# Nanobody mutations against a Cryobacterium tetratricopeptide repeat protein

The binder covers a helical surface of a tetratricopeptide repeat protein from Cryobacterium, where leucines, alanines, valines and a phenylalanine lie among polar and charged side chains. The target sequence may represent one domain of that protein.

Target sequence: MHEWTRLAAYARQHRGKVYFDQGNFDGALADFTAAVFLREKDGADADELDSSLLAVAVVESHIAARGLPA

The binder is a 126-residue nanobody (VHH) with three binding loops, CDR1 to CDR3.

Starting sequence: EVQLVESGGGVVQPGGSLRLSCAASGFTFSDYLMYWYRQAAGIERELIASITTNGSTEYVDSVKGRFTISRDNSENTMYLQMNSLRAEDTGLYYCAKLLPGLRGLSLSSAGDKYVWGQGTLVTVSS

A model of the two together, with the target as the first chain:
């Protein structure tokens, strides 16, 4: 089943962007990670997978900028 | 230097359990999402589990309910608890993280975007 997987990845990517714009980095990271899993499973083209991986990396850079203590 | 070192692999019978560890160094472990991949002979590496910075998890269907990913940020270590092991779980298990910042994001494949450990071998046979 690839059509539903592709739609699910798209939905998670876009909700992740909404969460990111709201400053909810935990929610954004969860959604972008789910998109990575779905796109890897479906064999999505490189541009789609790269978009999800970029989104993860961007959220990670924002988390790192917080300088969280243990 | 960023390093990931997997351990805990071994030979077990079907139905057995193993706990893999991924020791991380050279980066702020708590800031990164971490991944487990595995590779059976003759097959490309398969993403099997991930854990976010706050502990949210994802799994592929083939391991859901049997494998549990976890992390201990104070020890810079991620774990994979593997229960109810099957012959098809045999393979080399890798931990991974994305390359830092935006530097790795122009690459064309998942392997080009990750830092990898050396792998730890899991063999499930009767």
């Amino acid at each position: 089943m690839h059509e539903w997987t592709r739609l699910a990845a798209y939905a998670r990517q876009h909700r992740g962007k909404v969460y990111f714009d709201q400053g909810n980095f935990d929610g954004a990271l969860a959604d972008f990670t789910a998109a990575v899993f779905l796109r890897e499973k479906d064999g999505a083209d490189a541009d789609e997978l790269d978009s999800s991986l970029l989104a993860v990396a961007v959220v990670e850079s924002h988390i790192a900028a917080r300088g969280l203590p243990a | 230097e960023v390093q990931l070192v997997e351990s805990g692999g071994g030979v077990v019978q079907p139905g057995g359990s193993l706990r893999l560890s991924c020791a991380a160094s050279g980066f702020t472990f708590s800031d990164y999402l971490m991944y487990w991949y595995r590779q059976a002979a003759g097959i490309e590496r398969e993403l099997i589990a991930s854990i976010t910075t706050n502990g949210s998890t994802e799994y592929v269907d083939s391991v859901k309910g049997r494998f549990t990913i976890s992390r201990d940020n104070s020890e810079n270590t991620m774990y994979l608890q593997m229960n109810s092991l099957r012959a098809e779980d045999t393979g080399l298990y890798y931990c991974a993280k994305l390359l830092p910042g935006l530097r790795g994001l122009s690459l064309s494949s998942a392997g080009d975007k990750y830092v990898w450990g050396q792998g730890t071998l899991v063999t499930v046979s009767s």

All structures and outcomes here are computed, and none is confirmed by experiment. Numbering runs sequentially along each chain and follows no antibody scheme. Each step mutates the parent sequence, the best binder up to that point, and is compared with it.

## Step 1: methionine in place of Tyr59

Applied to this binder, methionine in place of Tyr59 is predicted to be detrimental to binding. The CDR2 tyrosine only grazes target Phe37, yet the variant cannot be placed reliably on the target. So light a contact does not explain the loss, and Tyr59 stays.

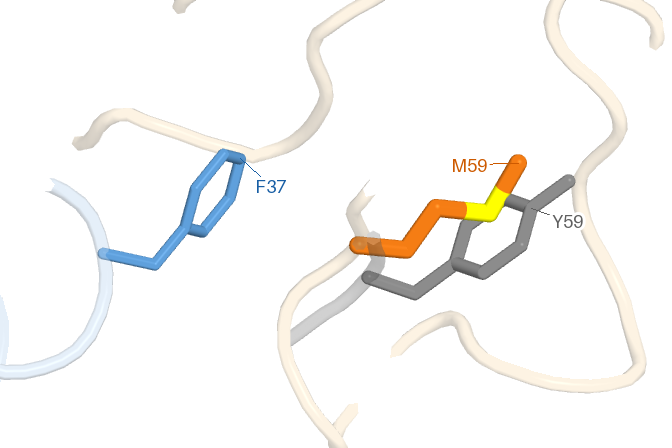
Methionine (orange) in place of binder Tyr59 (gray), with target Phe37 (blue). In every panel, a dashed line is a polar contact in that particular model; the text goes by what most predictions agree on, which may be fewer bonds.

## Step 2: tyrosine in place of Asp31, aspartate in place of Leu98

Checked in silico, this pair looks like a large downgrade. In the parent sequence, CDR1 Asp31 rests against target Ala64, and CDR3 Leu98 against target Val56 and Ala57. The variant has no dependable pose and is dropped. A charge on that nonpolar patch could be costly, as could extra bulk in CDR1.

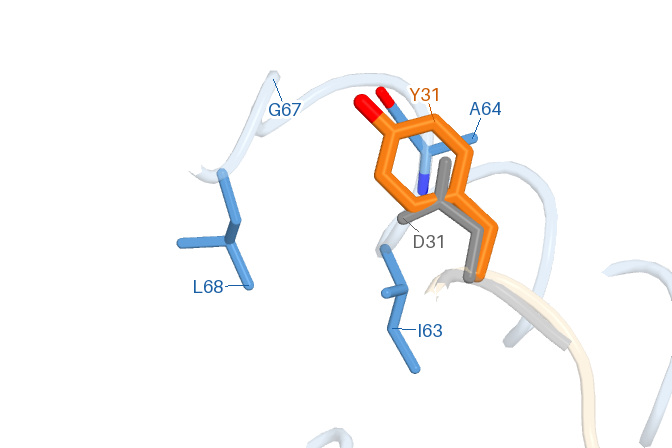
Tyrosine in place of binder Asp31, overlaid on the parent's pose, with target Ile63, Ala64, Gly67 and Leu68.

## Step 3: serine in place of Thr52, methionine in place of Leu98

With these mutations, the binder is expected to bind less avidly than the parent sequence, which is retained. CDR2 Thr52 meets target Leu29, while binder Leu98 covers target Val56 and Ala57. The variant's placement is uncertain. Both swaps keep similar chemistry but remove a branch, so shape may matter at either site.

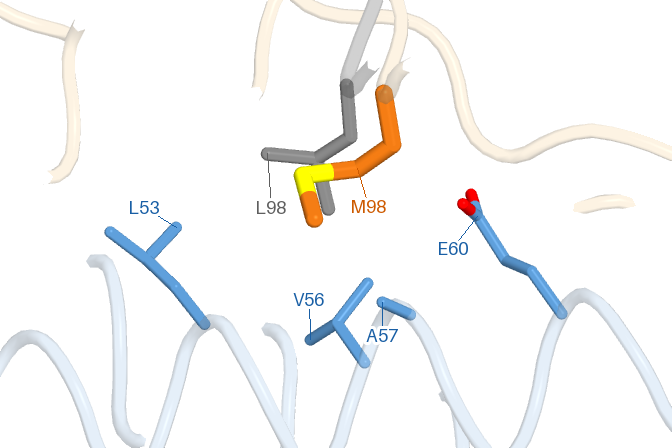
Methionine in place of binder Leu98, with target Leu53, Val56, Ala57 and Glu60.

## Step 4: asparagine in place of Leu33, methionine in place of Ser50

Together, these mutations are predicted to harm binding, and neither is kept. CDR1 Leu33 lies against target Leu29 and Thr33, and its backbone hydrogen-bonds to target Glu60. CDR2 Ser50 sits against target Phe37. Without a trustworthy pose for the variant, crowding by methionine and a poorly accommodated asparagine both remain possible causes.

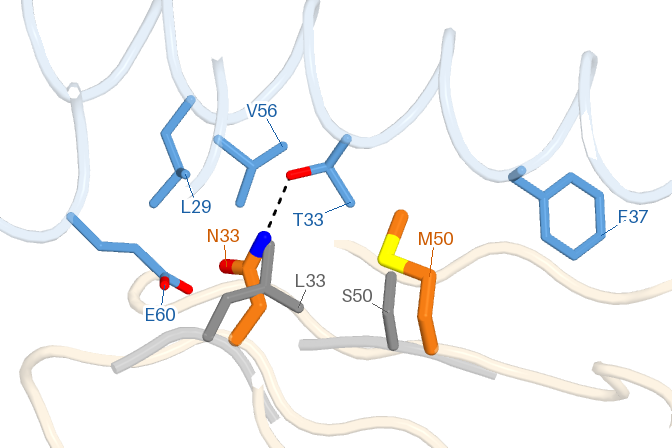
Asparagine and methionine in place of binder Leu33 and Ser50, with target Leu29, Thr33, Phe37 and Glu60.

## Step 5: leucine in place of Gly101

In silico, leucine in place of Gly101 looks like a large upgrade. The CDR3 glycine hardly reaches target Ala57, whereas leucine settles against both Ala57 and Val58, probably burying nonpolar surface that glycine leaves open.

Elsewhere, binder Leu107 picks up target Leu53 and Leu54, binder Leu105 leaves Leu54, and framework Tyr37 and Leu47 lose target Glu40. This variant becomes the parent sequence.

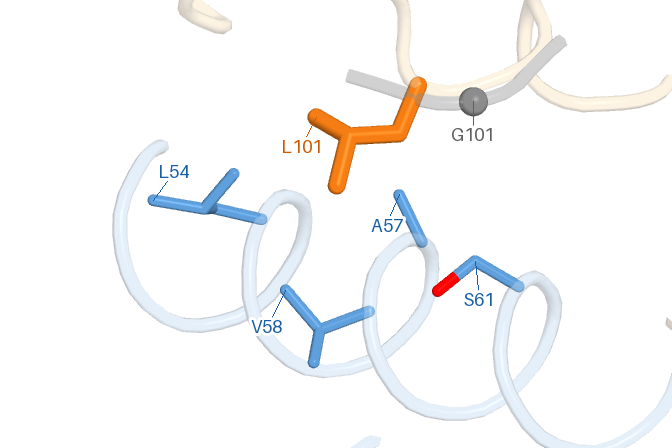
Leucine in place of binder Gly101, with target Leu54, Ala57, Val58 and Ser61.

## Step 6: glutamine in place of Asp31

The binder with glutamine in place of Asp31 is expected to bind far less avidly than the parent sequence. The aspartate now touches target Ile63 and Ala64, while the variant has no reliable placement. A short or acidic side chain may suit this CDR1 site, though the contacts do not show why. Asp31 stays.

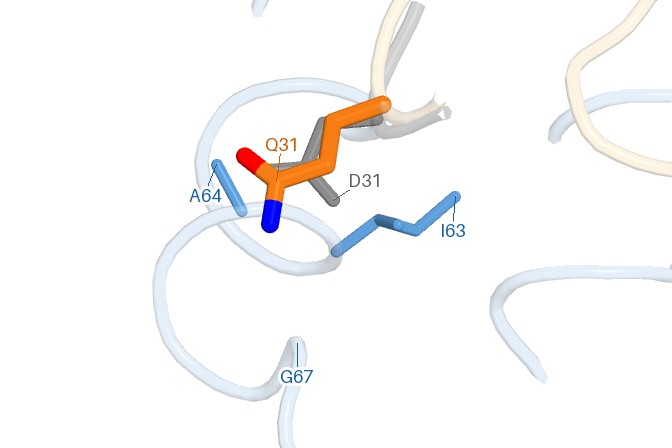
Glutamine in place of binder Asp31, with target Ile63, Ala64 and Gly67.

## Step 7: alanine in place of Leu33, aspartate in place of Asn54

This pair is predicted to be strongly detrimental to binding and is set aside. Binder Leu33 contacts target Leu29 and Thr33, and CDR2 Asn54 lies against target Asp26. The variant's pose is unresolved. Repulsion between the new aspartate and Asp26 is plausible, but this step cannot separate it from trimming the leucine.

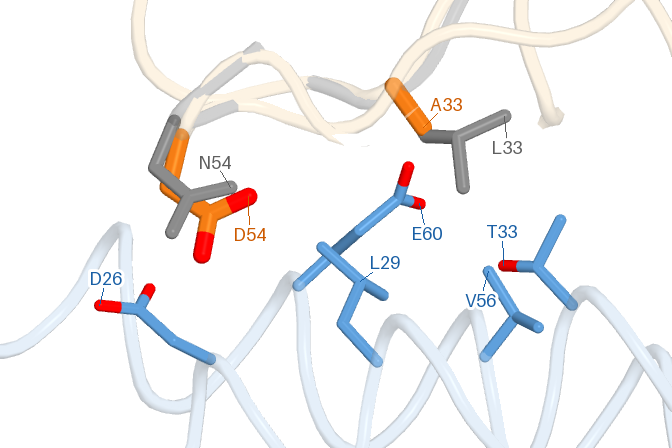
Alanine and aspartate in place of binder Leu33 and Asn54, overlaid on the parent's pose, with target Asp26, Leu29 and Thr33.

## Step 8: alanine in place of Leu33, arginine in place of Gly111

Checked computationally, these mutations look like a wash. Binder Ala33 loses target Thr33 but keeps Leu29 and the backbone bond to Glu60. CDR3 position 111 makes no lasting target contact as either glycine or arginine.

Binder Tyr37 and Leu47 regain target Glu40, and binder Ala110 reaches target Leu49, perhaps offsetting the departure of binder Leu107 from target Leu53 and Leu54. The parent sequence stands.

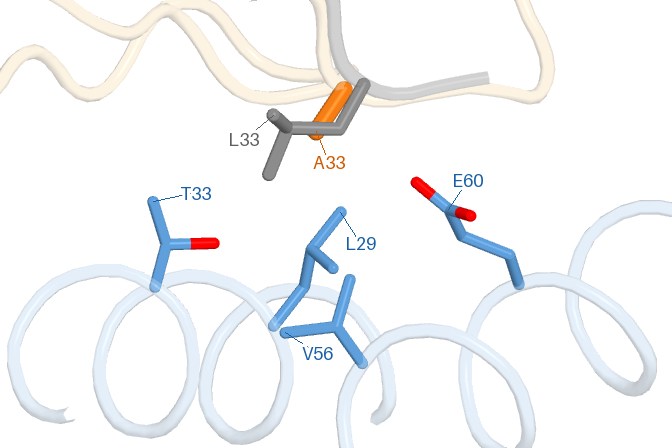
Alanine in place of binder Leu33, with target Leu29, Thr33, Val56 and Glu60.

## Step 9: leucine in place of Ser50, glycine in place of Glu58

This variant is predicted to bind much less avidly than the parent sequence and is dropped. Both original CDR2 residues lean on target Phe37, and Glu58 also meets target Ala34. No convincing pose emerges after mutation. Leucine may crowd the aromatic ring, or glycine may leave it uncovered.

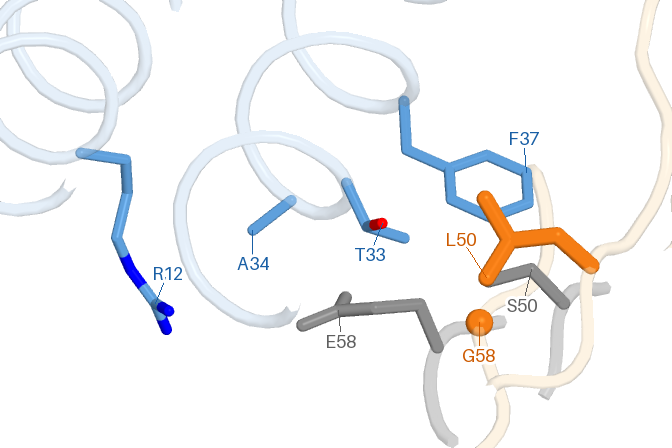
Leucine and glycine in place of binder Ser50 and Glu58, with target Arg12, Thr33, Ala34 and Phe37.

## Step 10: alanine in place of Leu33

Applied alone, alanine in place of Leu33 is predicted to be neutral for binding and is not adopted here. Contact with target Leu29 and Thr33 disappears, but the backbone bond to target Glu60 survives. Binder Tyr37 and Leu47 recover target Glu40, binder Glu58 pairs with target Arg12, and binder Leu107 leaves target Leu53 and Leu54.

The bulk of Leu33 thus seems dispensable, which points to Asp54 as the likely liability in step 7.

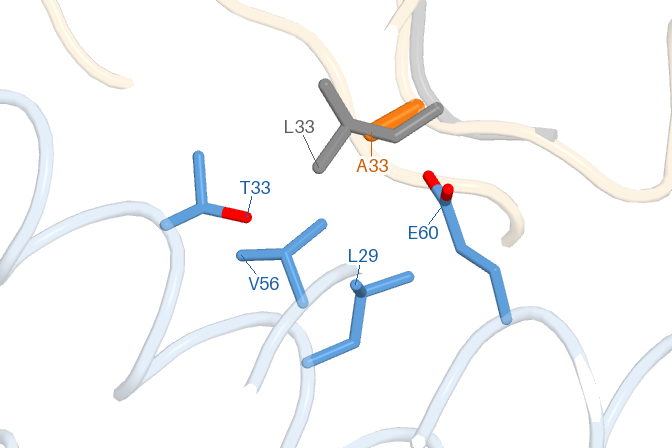
Alanine in place of binder Leu33, with target Leu29, Thr33, Val56 and Glu60.

## Step 11: valine in place of Gly104, arginine in place of Gly111

In silico, this pair looks like an upgrade. Neither CDR3 glycine touches the target consistently. Afterward, binder Val104 adds nonpolar contact with target Ala57, and binder Arg111 forms a salt bridge with target Glu40. Either could help, although the arginine makes no such bridge in step 8.

Binder Tyr37 and Leu47 also return to target Glu40, and binder Leu105 to target Leu54. Binder Leu107 loses target Leu53 and Leu54, and binder Lys113 its salt bridge with target Asp50. Both mutations enter the parent sequence.

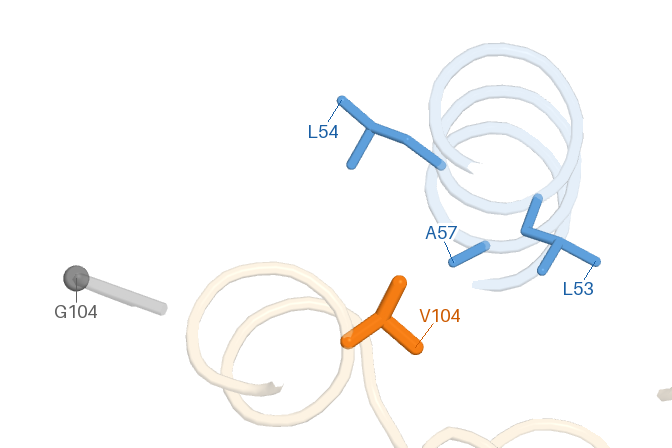
Valine in place of binder Gly104, with the old binder overlaid on the new pose beside target Leu53, Leu54 and Ala57.

## Step 12: histidine in place of Tyr32, glycine in place of Tyr114

With these mutations, the binder is expected to bind far less avidly than the parent sequence. CDR1 Tyr32 lies against target Glu60, while CDR3 Tyr114 skims target Glu40 and Leu53. The variant cannot be positioned with confidence. Either tyrosine might support its loop's shape as well as the interface, and both stay.

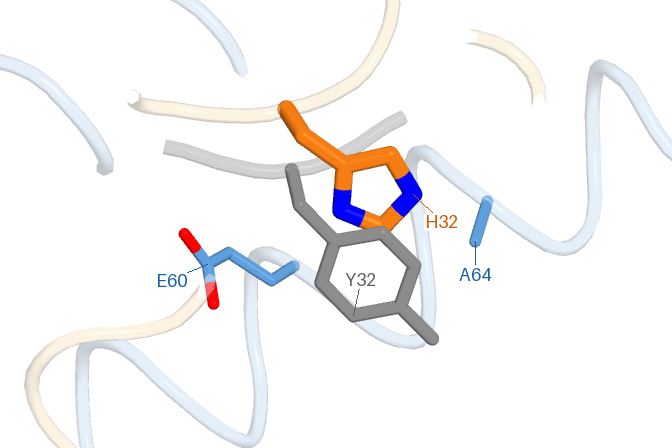
Histidine in place of binder Tyr32, with target Glu60 and Ala64.

## Step 13: valine in place of Asp31, tyrosine in place of Leu98

These mutations are predicted to be highly detrimental to binding and are discarded. Binder Asp31 meets target Ile63 and Ala64, and binder Leu98 nestles among target Leu53, Val56 and Ala57. The variant lacks a credible pose. Tyrosine may be too large for that niche, but step 6 shows that changing Asp31 alone can also be very costly.

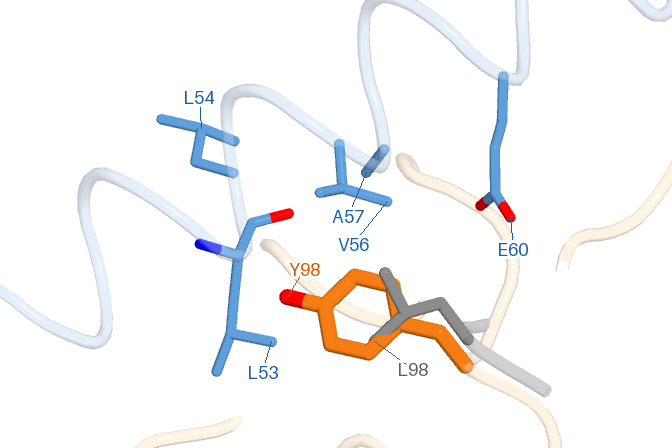
Tyrosine in place of binder Leu98, with target Leu53, Val56, Ala57 and Glu60.

## Step 14: proline in place of Tyr59, methionine in place of Tyr114

Checked in silico, this pair looks like a severe downgrade and is not kept. Binder Pro59 loses the tyrosine's faint contact with target Phe37, and binder Met114 still brushes target Leu53 but no longer Glu40.

Binder Ser50 and Glu58 both leave target Phe37, and Glu58 leaves target Ala34, which suggests that proline distorts CDR2. New salt bridges, from binder Glu58 to target Arg12 and binder Lys113 to target Asp50, apparently cannot compensate.

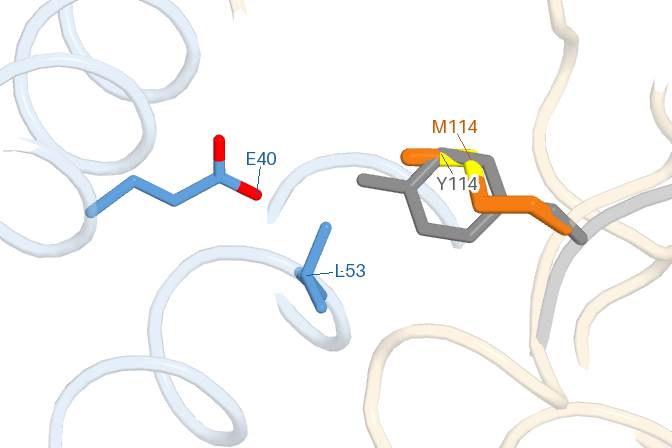
Methionine in place of binder Tyr114, with target Glu40 and Leu53.

## Step 15: glycine in place of Leu101

The binder with glycine in place of Leu101 is predicted to bind far less avidly than the parent sequence. Leucine covers target Ala57, Val58 and Ser61, whereas glycine only grazes Ala57. Binder Val104 also loses target Ala57 and binder Asp31 loses target Ile63, though binder Lys113 gains target Asp50 and Leu53. The result mirrors step 5 and suggests that Leu101, which stays, steadies nearby contacts too.

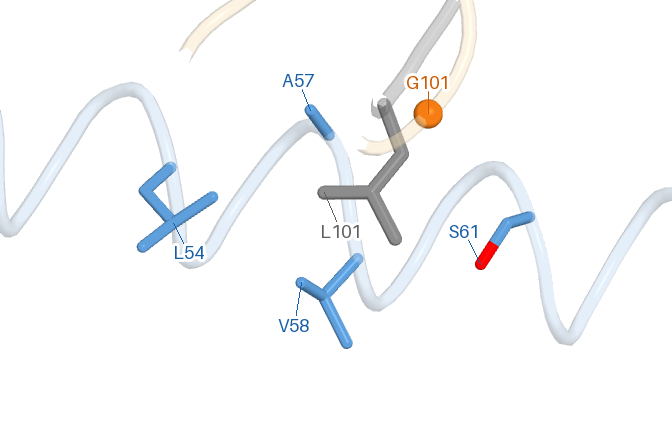
Glycine in place of binder Leu101, with target Leu54, Ala57, Val58 and Ser61.

## Step 16: aspartate in place of Glu58

Aspartate in place of Glu58 is predicted to be neutral for binding. The shorter CDR2 side chain gives up target Ala34 but keeps its charge and its contact with target Phe37, which may be enough here. The parent sequence retains Glu58.

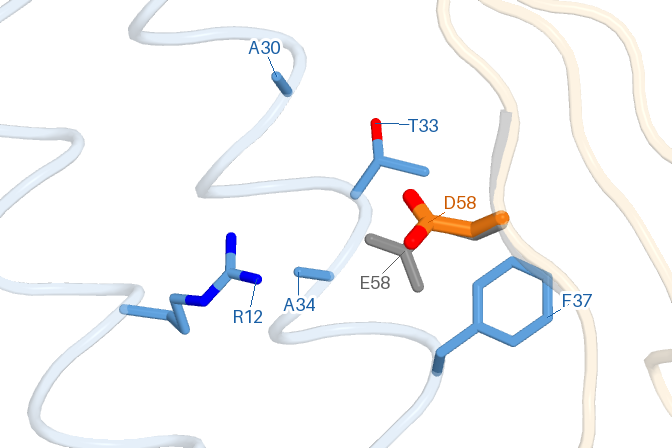
Aspartate in place of binder Glu58, with target Arg12, Ala34 and Phe37.

## Step 17: alanine in place of Leu33, histidine in place of Asn54

Checked computationally, this pair looks like an upgrade, and both mutations are carried forward. Binder Ala33 gives up target Leu29 and Thr33 but holds the backbone bond to Glu60. Binder His54 lies against target Asp26, as asparagine does. Salt bridges form from binder Glu58 to target Arg12 and from binder Lys113 to target Asp50.

Alanine alone is neutral on an earlier parent, so histidine, which can complement a carboxylate, is the likelier contributor, although it is never tested alone.

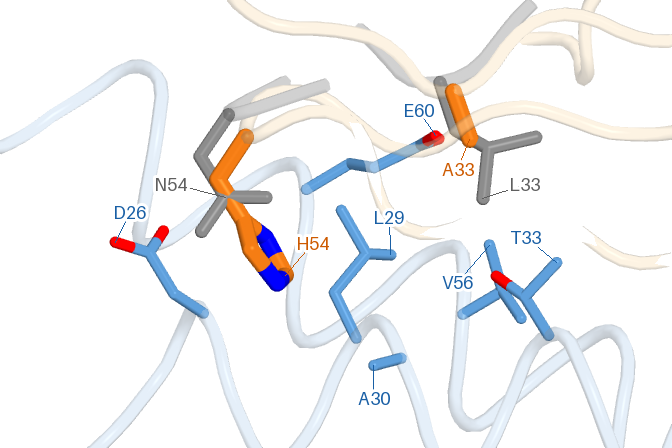
Alanine and histidine in place of binder Leu33 and Asn54, with target Asp26, Leu29, Thr33 and Glu60.

## Step 18: tryptophan in place of both Tyr32 and Leu101

This variant is expected to bind much less avidly than the parent sequence and is dropped. Binder Trp32 still meets target Glu60, and binder Trp101 adds target Leu54 to Ala57 and Val58. However, binder Ser50 loses target Phe37, binder Leu98 loses target Ala57, and the bridge from binder Lys113 to target Asp50 breaks. One or both bulky rings may shift the binder out of its close fit.

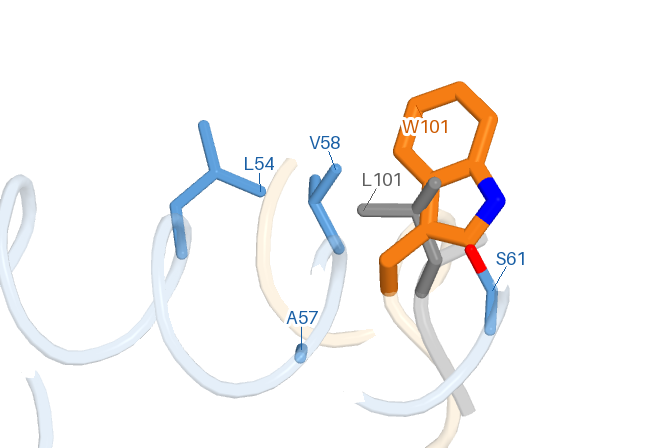
Tryptophan in place of binder Leu101, with target Leu54, Ala57, Val58 and Ser61.

## The resulting design

The best design overall comes from step 17. It carries alanine in place of Leu33, histidine in place of Asn54, leucine in place of Gly101, valine in place of Gly104 and arginine in place of Gly111. Its interface is modelled with confidence, and its predicted binding is far better than that of the start.

Final sequence: EVQLVESGGGVVQPGGSLRLSCAASGFTFSDYAMYWYRQAAGIERELIASITTHGSTEYVDSVKGRFTISRDNSENTMYLQMNSLRAEDTGLYYCAKLLPLLRVLSLSSARDKYVWGQGTLVTVSS

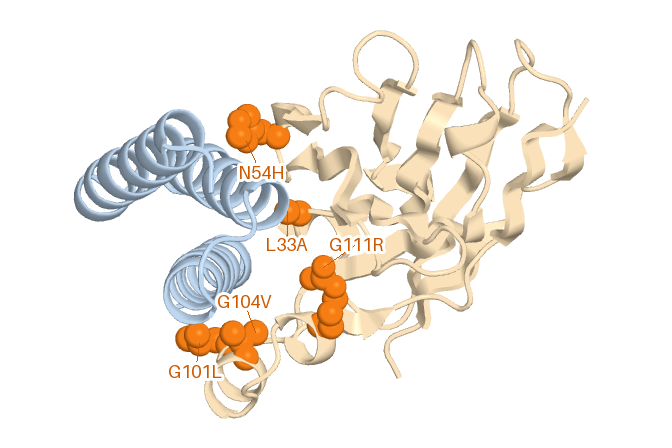
The final complex, with the target pale blue, the binder pale orange and side chains that differ from the start as orange spheres.

## What this target wants from a binder

The predictions favor aliphatic CDR3 side chains over the target's nonpolar patch of Leu53, Leu54, Val56, Ala57 and Val58. Binder Leu101 has the clearest support, with Leu98, Val104 and Leu105 alongside it. Around target Phe37, they favor keeping the binder's small Ser50, an acidic residue at 58 and Tyr59.

In CDR1, they favor Asp31 and Tyr32, while position 33 bonds to target Glu60 through its backbone and accepts leucine or alanine. The best design also sets binder His54, Arg111 and Lys113 against target Asp26, Glu40 and Asp50, respectively, though extra salt bridges do not guarantee a better result.

The predictions argue most directly against glycine at binder position 101, glutamine at 31 and methionine at 59. With less certainty, because the evidence comes from paired mutations, they also disfavor aspartate at 54, larger residues at 50, replacing Leu98 or Tyr114, and tryptophans at 32 and 101.